The site on this helix-turn-helix protein from Acidaminococcaceae poses a problem of mixed chemistry. Leucine, methionine and alanine lie among hydroxyls, amides and charged groups, so a binder has to cover greasy surface while satisfying the polar atoms beside it.

The target sequence is: MDILEKECRRIGLNIMFRRKELQMTQETLASLSGVSRSRISDIERGREVFKISSLMLIAEALQIDYRELLK

The binder, an antibody Fv, starts as: VH: QVQLVETGGGLVQPGGSLRLSCEASEITLNSYFMTWVRQAPGKGLEWVSLIYPSGNTHLSDSLKGRFTVSRDNSKNTMNLEMNSLRAGDTAVYYCARLSVKGGGSFDVWGQGTTVTVSS VL: AIQLTQSPSSLSASVGDRVTITCQATHDIGISLNWYQQKPGKAPKLLIYDASNLQTGVPSRFSGSGFGTTFTFTISSLQPEDIATYFCHQMENRTWIFGPGTKVEIK

The two are predicted to dock like this:
């Protein structure tokens, strides 16, 4: 498993945990972020390399600084 | 109790402008997703705009360029600025809070303010 | 684009009757459907979220069910204060889609 795959998986878990903390569905996160629901699912499962702009839109919908999602 | 109160409605001529305000009690508006929804006489509900806790905004595609939504954190108000008004903009305008739980729903509504566009 | 339809468009029933309203979506929306009550001259009020969850403070005579494309809203025993128009509602891609409403009256 390369470093990119490992980091995408970790960040995806952080997104999923924050979303579940808010009791938000993937559909709601997609709607509020403008990122498609299928991409949200792929990102949360660590199956997609994503742009920082997508992460920033997701963080905004999750009401959190995007840098917190990188930790 | 959480309450939302809309003001600023009235009679306006076509081509005119109007500014609506939504003031909240018991909550700080910048902590929530807030929306404007309108209802023409005898018609269903139509979404107008969304404002994020961050202050970012999205408007219905048909209203871009004519309407602007904003928030004044010092007054705890959300505002809808409407320009180039048309007869089709005649409606009751509601502000509402979006609950992000589940699939998303409007869990708190104001009582509405009426806008009438008539010559 | 998703469209919502409701049936019937209106109904008249007696106090104590069971009332059923159906909402149909043109595409599968899972359980992401809400129900609102709007009394004459008043703002809408959320009754049911995510197909079947009762909003806090809403009487238990109101219920919802469904998934996919077909959803049902039920009042188990109609009361005089339930005279209203009932709307189904769905959010998709920052677009809020409302059904046309069902007007409920007491005969």
């Amino acid at each position: 498993m390369d470093i990119l795959e490992k980091e995408c998986r970790r960040i995806g878990l952080n997104i999923m945990f924050r979303r579940k903390e808010l009791q938000m569905t993937q559909e709601t996160l997609a709607s509020l972020s403008g990122v498609s629901r299928s991409r949200i699912s792929d990102i949360e499962r660590g199956r997609e390399v994503f742009k920082i702009s997508s992460l920033m839109l997701i963080a905004e919908a999750l009401q959190i600084d995007y840098r917190e999602l990188l930790k | 109790q959480v309450q939302l109160v809309e003001t600023g409605g009235g009679l306006v001529q076509p081509g005119g402008s109007l500014r609506l305000s939504c003031e909240a009690s018991e909550i700080t508006l910048n902590s929530y997703f807030m929306t404007w929804v309108r209802q023409a006489p005898g018609k269903g509900l139509e979404w107008v705009s969304l404002i994020y806790p961050s202050g970012n905004t999205h408007l219905s595609d048909s209203l871009k360029g004519r309407f602007t939504v904003s928030r004044d954190n010092s007054k705890n108000t959300m505002n809808l600025e409407m320009n180039s008004l048309r007869a089709g903009d005649t409606a009751v305008y509601y502000c509402a809070r979006l609950s992000v739980k589940g699939g998303g729903s409007f869990d708190v509504w104001g009582q509405g303010t009426t806008v009438t566009v008539s010559s | 684009a998703i469209q919502l339809t409701q049936s019937p468009s209106s109904l008249s029933a007696s106090v104590g009757d069971r009332v059923t309203i159906t909402c149909q979506a043109t595409h599968d929306i899972g359980i992401s459907l809400n129900w609102y009550q709007q009394k004459p001259g008043k703002a809408p009020k959320l009754l049911i979220y995510d197909a079947s969850n009762l909003q806090t403070g809403v009487p238990s005579r109101f219920s919802g069910s469904g998934f996919g494309t077909t959803f049902t809203f039920t009042i188990s025993s109609l009361q005089p204060e339930d005279i209203a128009t009932y709307f189904c509602h769905q959010m998709e891609n920052r677009t809020w889609i409302f059904g046309p409403g069902t007007k409920v009256e007491i005969k």

Every structure and outcome here is a computed prediction, plausible but unverified by measurement. Residues are numbered sequentially along each chain, not by an antibody scheme, and binder residues are marked heavy or light.

At the start, heavy Phe33 rests against target Leu32, Ala61 and Gln63, while CDR-H2 gathers around target Glu60. CDR-H3 follows the target from Gln23 to Thr28, and CDR-L3 meets it around Ser31. Each candidate is made from the best design so far, the incumbent, and compared with it.

How does light Gly30→Arg rate as a change to binding? Neutral, by prediction. This CDR-L1 glycine has no lasting contact, whereas arginine lies against target Glu27 and forms a salt bridge with it. Light Trp96 also picks up target Leu32. However, the new positive charge sits near target Arg37, and repulsion may offset the gains. The starting design remains the incumbent.

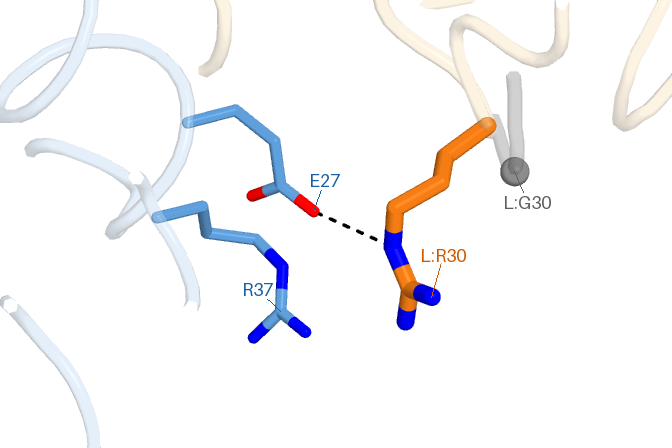
Light Gly30→Arg is shown with the old residue in gray, the new in orange, and target Glu27 and Arg37 in blue. The close-ups each come from a single predicted structure, whose polar contacts are dashed; some don't hold up in repeat predictions, and the text doesn't count them.

Does heavy Val100→Thr do anything to binding at all? Yes, it is predicted to weaken it greatly. Valine in CDR-H3 leans on target Met24, and with threonine the antibody can no longer be placed reliably. The two side chains are nearly the same shape, which suggests that a hydroxyl in place of a methyl is costly beside the nonpolar methionine. Valine stays.

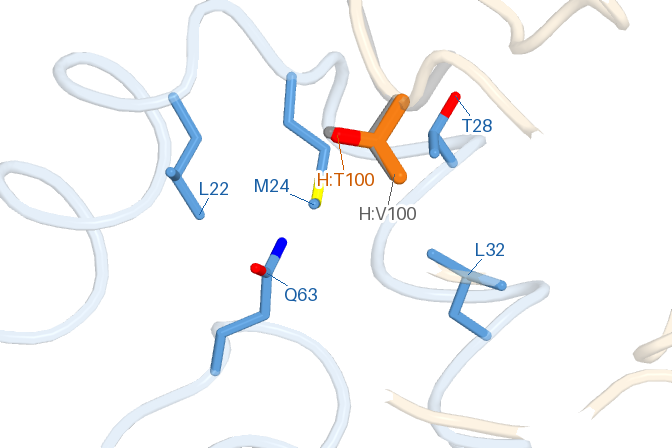
Heavy Val100→Thr is shown with target Leu22, Met24, Thr28, Leu32 and Gln63.

Is it true that heavy Gly104→Tyr would impair recognition of the target? True, modelled recognition suffers badly. This CDR-H3 glycine only grazes target Thr28, and the tyrosine candidate gives no trustworthy complex to inspect. So faint a contact does not explain the loss, though the loop may need glycine's small size or flexibility. The substitution is dropped.

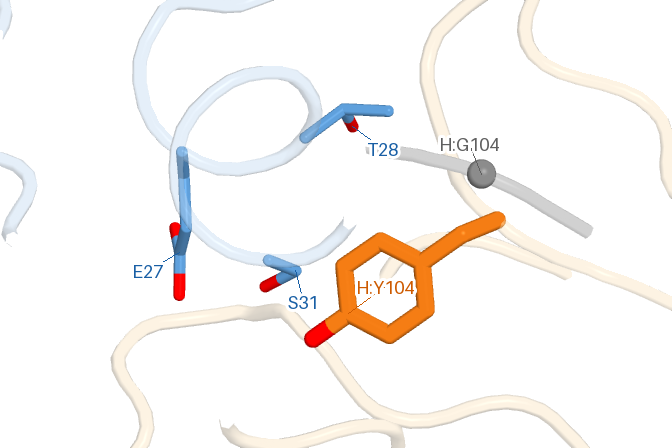
Heavy Gly104→Tyr appears with target Glu27, Thr28 and Ser31.

How would you rate light Met91→Leu? Most likely neutral for predicted binding. In CDR-L3, leucine covers target Thr28 and Ser31 as methionine does, although the backbone of light Arg94 loses a hydrogen bond to that serine. Either medium-sized nonpolar side chain seems able to do the job, and the incumbent keeps methionine.

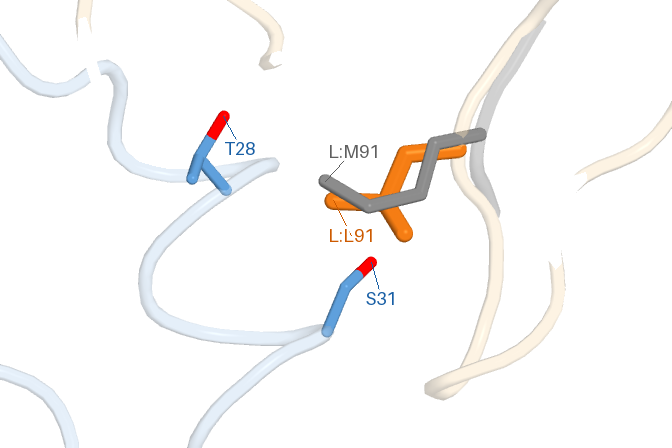
Light Met91→Leu is drawn beside target Thr28 and Ser31.

Does heavy Phe33→Pro make any difference? Yes, computed binding is far weaker. The CDR-H1 phenylalanine spans target Leu32, Ala61 and Gln63, while the proline candidate finds no dependable orientation. Proline has little reach and constrains the backbone, so it may both uncover this patch and distort the loop. It is not adopted.

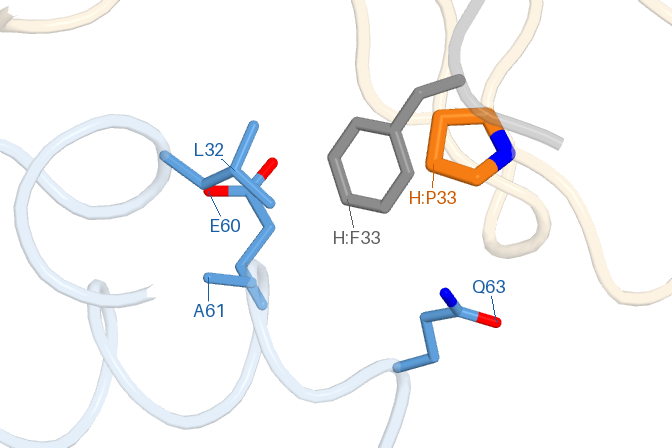
Heavy Phe33→Pro is shown with target Leu32, Glu60, Ala61 and Gln63.

Would heavy Leu50→Phe/Tyr52→Ser/Asn56→Gly impair recognition? It would, and severely, according to the prediction. In the incumbent's CDR-H2, heavy Tyr52 hydrogen-bonds to the backbone of target Leu32 and lies against target Glu60. Heavy Asn56 touches and hydrogen-bonds to that glutamate, while heavy Leu50 just brushes the target leucine. The candidate's placement is too uncertain to read. Shrinking two contact residues while enlarging a neighbour could spoil the fit, but no single substitution can be blamed, and all are discarded.

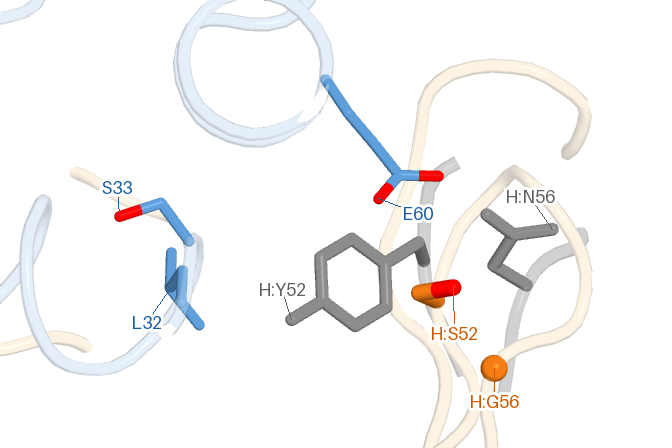
Heavy Tyr52→Ser/Asn56→Gly appears with target Leu32, Ser33 and Glu60.

What rating does heavy Phe33→Tyr deserve? Very harmful to binding, the model predicts. Tyrosine keeps the ring that meets target Leu32, Ala61 and Gln63, yet no convincing complex emerges. Its only addition is a hydroxyl, so the space may be too tight or too nonpolar for that group. The incumbent stands.

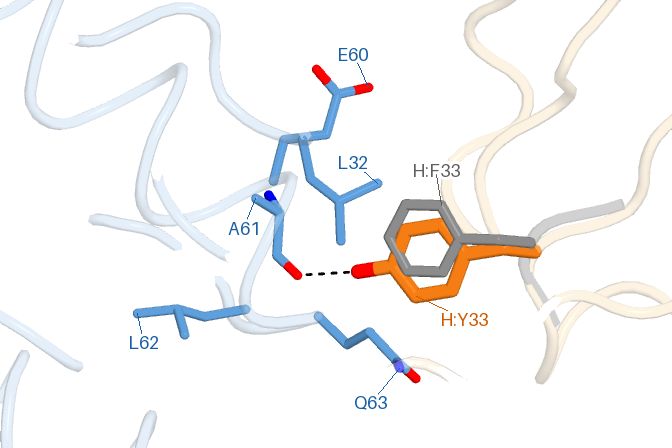
Heavy Phe33→Tyr is drawn with target Leu32 and Glu60 through Gln63.

Does heavy Phe33→Ala affect binding? Yes, it is expected to weaken it sharply. A lone methyl replaces the ring lying on target Leu32, Ala61 and Gln63, and the bound arrangement becomes uncertain. Taken with proline and tyrosine, this suggests that the position needs a nonpolar side chain with enough reach. Alanine is set aside.

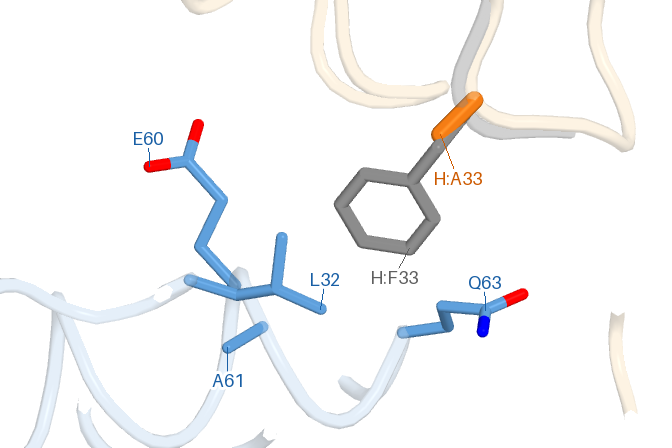
Heavy Phe33→Ala is laid onto the earlier design's pose, beside target Leu32, Glu60, Ala61 and Gln63.

Is it true that heavy Val100→Leu/light Met91→Arg/light Asn93→Ser would hurt recognition? True, predicted recognition falls steeply. Beforehand, heavy Val100 touches target Met24, light Met91 covers target Thr28 and Ser31, and the backbone of light Asn93 hydrogen-bonds to that serine. Afterwards, no contacts can be assigned with confidence. Crowding by leucine or burial of arginine's charge could be responsible, but the effects cannot be separated. None is carried forward.

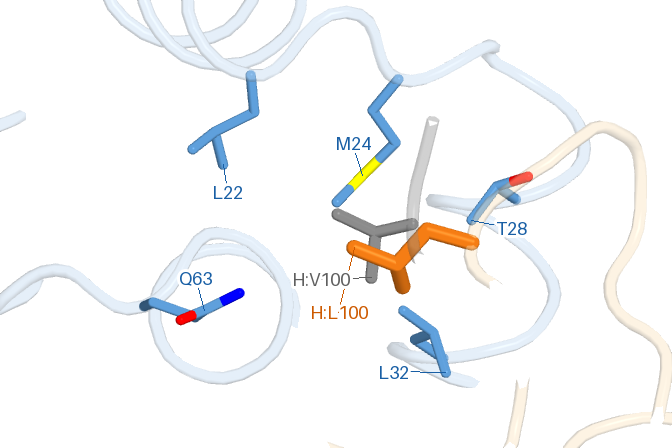
Heavy Val100→Leu is shown among target Leu22, Met24, Thr28, Leu32 and Gln63.

Where would you place light Arg94→His, from helpful to harmful? Close to neutral in modelled binding. The CDR-L3 arginine hydrogen-bonds through its backbone to target Ser31 and through its side chain to the backbone of target Ser33. Histidine gives up the latter bond, bonds more extensively with target Ser31 and settles against target Leu32 and Gly34. The exchange looks roughly even, so arginine stays.

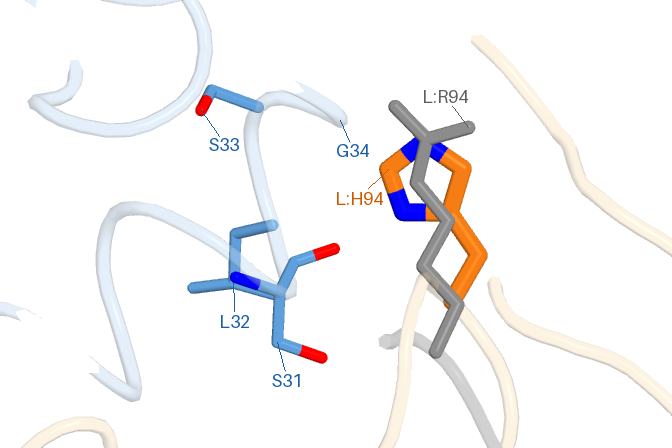
Light Arg94→His appears beside target Ser31, Leu32, Ser33 and Gly34.

Does heavy Pro53→Thr change binding at all? Yes, it is predicted to strengthen it, and this candidate becomes the incumbent. Both residues sit against target Gln63, so the contacts do not explain the gain. One possibility is that releasing proline's backbone constraint lets CDR-H2 settle more comfortably.

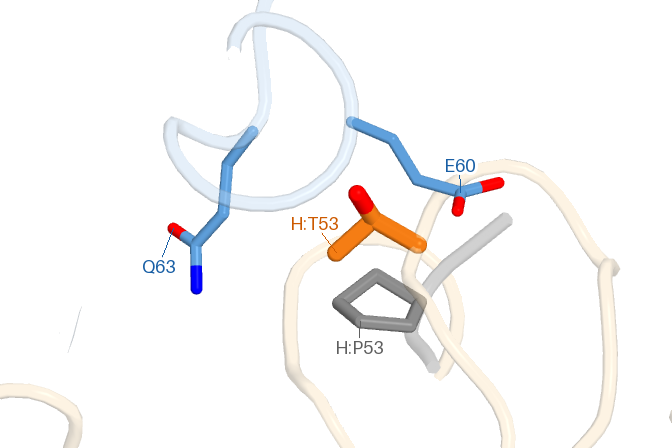
Heavy Pro53→Thr is drawn with target Glu60 and Gln63.

Would recognition suffer with heavy Asn56→Leu/heavy Gly102→Arg/light Gly30→Arg? No, it is predicted to improve, and all three enter the incumbent. Heavy Leu56 still lies against target Glu60 but cannot make asparagine's hydrogen bond. In CDR-H3, the backbone of heavy Gly102 bonds to target Gln23, Thr25 and Thr28, whereas its replacement holds no lasting contact. Light Arg30, unlike the glycine, touches target Glu27 and Arg37, pairing with the first despite the like charge of the second.

The rest of the interface shifts too. Heavy Leu98 reaches target Leu32, light Arg94 rests on target Ser33, and a backbone hydrogen bond to target Ser31 passes from light Asn93 to light Met91. Heavy Ser54 sits less snugly against target Glu60, and heavy Gly103 loses its bond to target Thr28. Light Arg30 alone is neutral in the starting design, so credit can go only to the combination. Notice that a design can shed hydrogen bonds and still fare better.

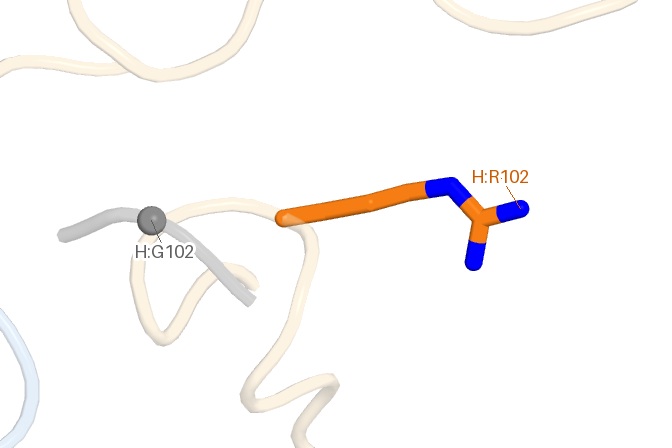
Heavy Gly102→Arg is shown with the old binder laid onto the new pose and no target residue near enough to draw.

How does heavy Ser31→Asn rate? Neutral, as far as computed binding goes. Serine and asparagine at this CDR-H1 position each only skim target Gln63. Swapping small polar groups at the rim apparently changes little, and the serine is retained.

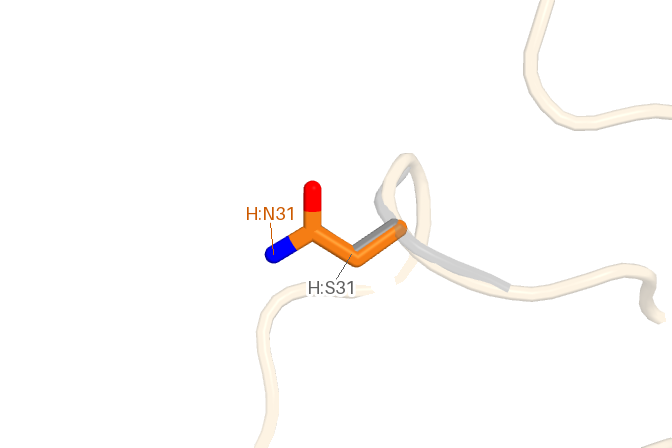
Heavy Ser31→Asn appears alone, with no target residue close enough to include.

Does heavy Phe33→Leu do anything to binding? Yes, the model has it strengthening binding, and leucine joins the incumbent. It keeps the contacts with target Leu32 and Gln63 and gives up target Ala61. Meanwhile, light Arg30 stops pressing on target Arg37, though their charges remain close. An aromatic ring thus seems unnecessary. Leucine may supply the nonpolar reach that alanine and proline lack without tyrosine's length and hydroxyl, although those three are judged in an earlier incumbent.

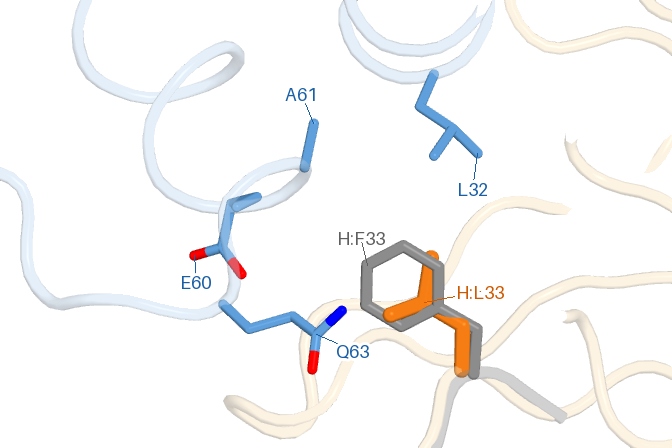
Heavy Phe33→Leu is shown with target Leu32, Glu60, Ala61 and Gln63.

Is it true that light Arg30→Ile would impair recognition? True, predicted recognition declines. The salt bridge to target Glu27 disappears, isoleucine hardly reaches that residue or target Arg37, and light Met91 loses touch with target Thr28. In this incumbent, the charge pair seems worth the nearby repulsion. Since arginine only ties with glycine in the starting design, its value may depend on the surrounding interface. Arginine is kept.

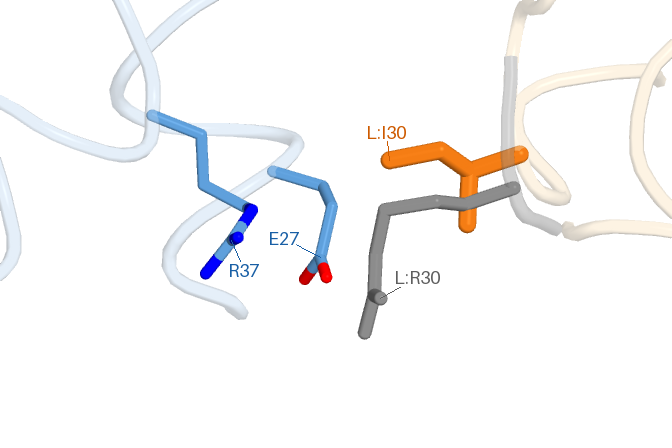
Light Arg30→Ile is drawn beside target Glu27 and Arg37.

How would you judge light Thr95→Arg? Its expected effect on binding is neutral. Neither residue at this CDR-L3 position engages the target consistently, so the added charge presumably has no partner there. The incumbent keeps threonine.

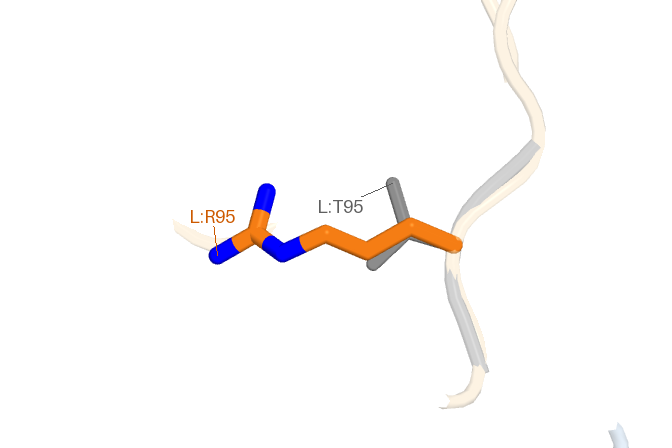
Light Thr95→Arg is shown with no target residue within drawing distance.

Does heavy Lys101→Tyr alter binding? Yes, it is predicted to weaken it. The CDR-H3 lysine lies along target Gln23, whereas tyrosine meets target Leu22 instead. Heavy Val100 gains contacts with target Leu22 and Gln63, but heavy Leu33 comes away from target Leu32. The new contacts may be poor compensation for losing that central nonpolar one, and lysine stays.

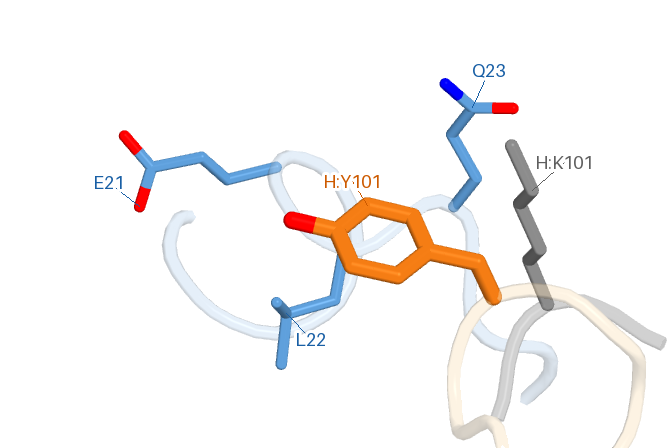
Heavy Lys101→Tyr appears with target Glu21, Leu22 and Gln23.

The best design overall carries heavy Phe33→Leu/Pro53→Thr/Asn56→Leu/Gly102→Arg and light Gly30→Arg. It is predicted to bind far better than the start, and its interface is modelled with confidence.

Its sequence is: VH: QVQLVETGGGLVQPGGSLRLSCEASEITLNSYLMTWVRQAPGKGLEWVSLIYTSGLTHLSDSLKGRFTVSRDNSKNTMNLEMNSLRAGDTAVYYCARLSVKRGGSFDVWGQGTTVTVSS VL: AIQLTQSPSSLSASVGDRVTITCQATHDIRISLNWYQQKPGKAPKLLIYDASNLQTGVPSRFSGSGFGTTFTFTISSLQPEDIATYFCHQMENRTWIFGPGTKVEIK

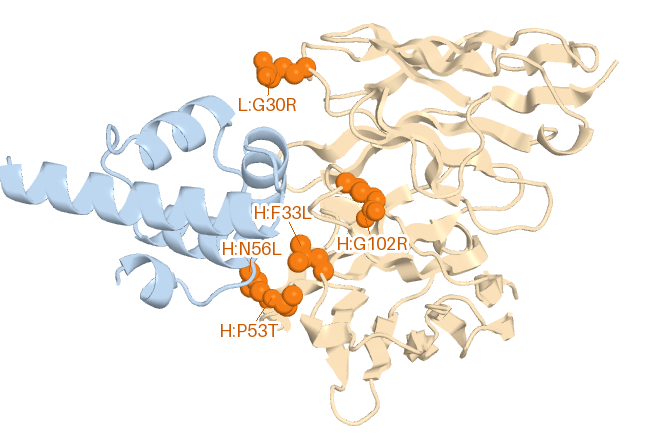
The whole final complex shows the target in pale blue and the binder in pale orange, with side chains that differ from the start as orange spheres.

Against this target, the predictions favor nonpolar cover around target Leu32, supplied by heavy Leu33 and Leu98 and light Met91 and Trp96, with heavy Val100 on target Met24. At heavy position 33, leucine fares best of the residues tried, followed by phenylalanine. Around that core, they favor heavy Tyr52 bonding to the backbone of target Leu32, heavy Ser54 and Leu56 meeting target Glu60, heavy Thr53 beside target Gln63, and heavy Lys101 along target Gln23. On the light chain, they favor Arg30 paired with target Glu27 and a CDR-L3 backbone that hydrogen-bonds to target Ser31, with some latitude in the side chains at light positions 91 and 94.

They disfavor alanine, proline or tyrosine at heavy position 33, threonine at heavy 100, tyrosine at heavy 101 or 104, and isoleucine in place of light Arg30. The swaps at heavy 31 and light 95, which scarcely meet the target, offer no predicted gain. Above all, the predictions favor keeping the target's leucine and methionine covered by nonpolar side chains that fit.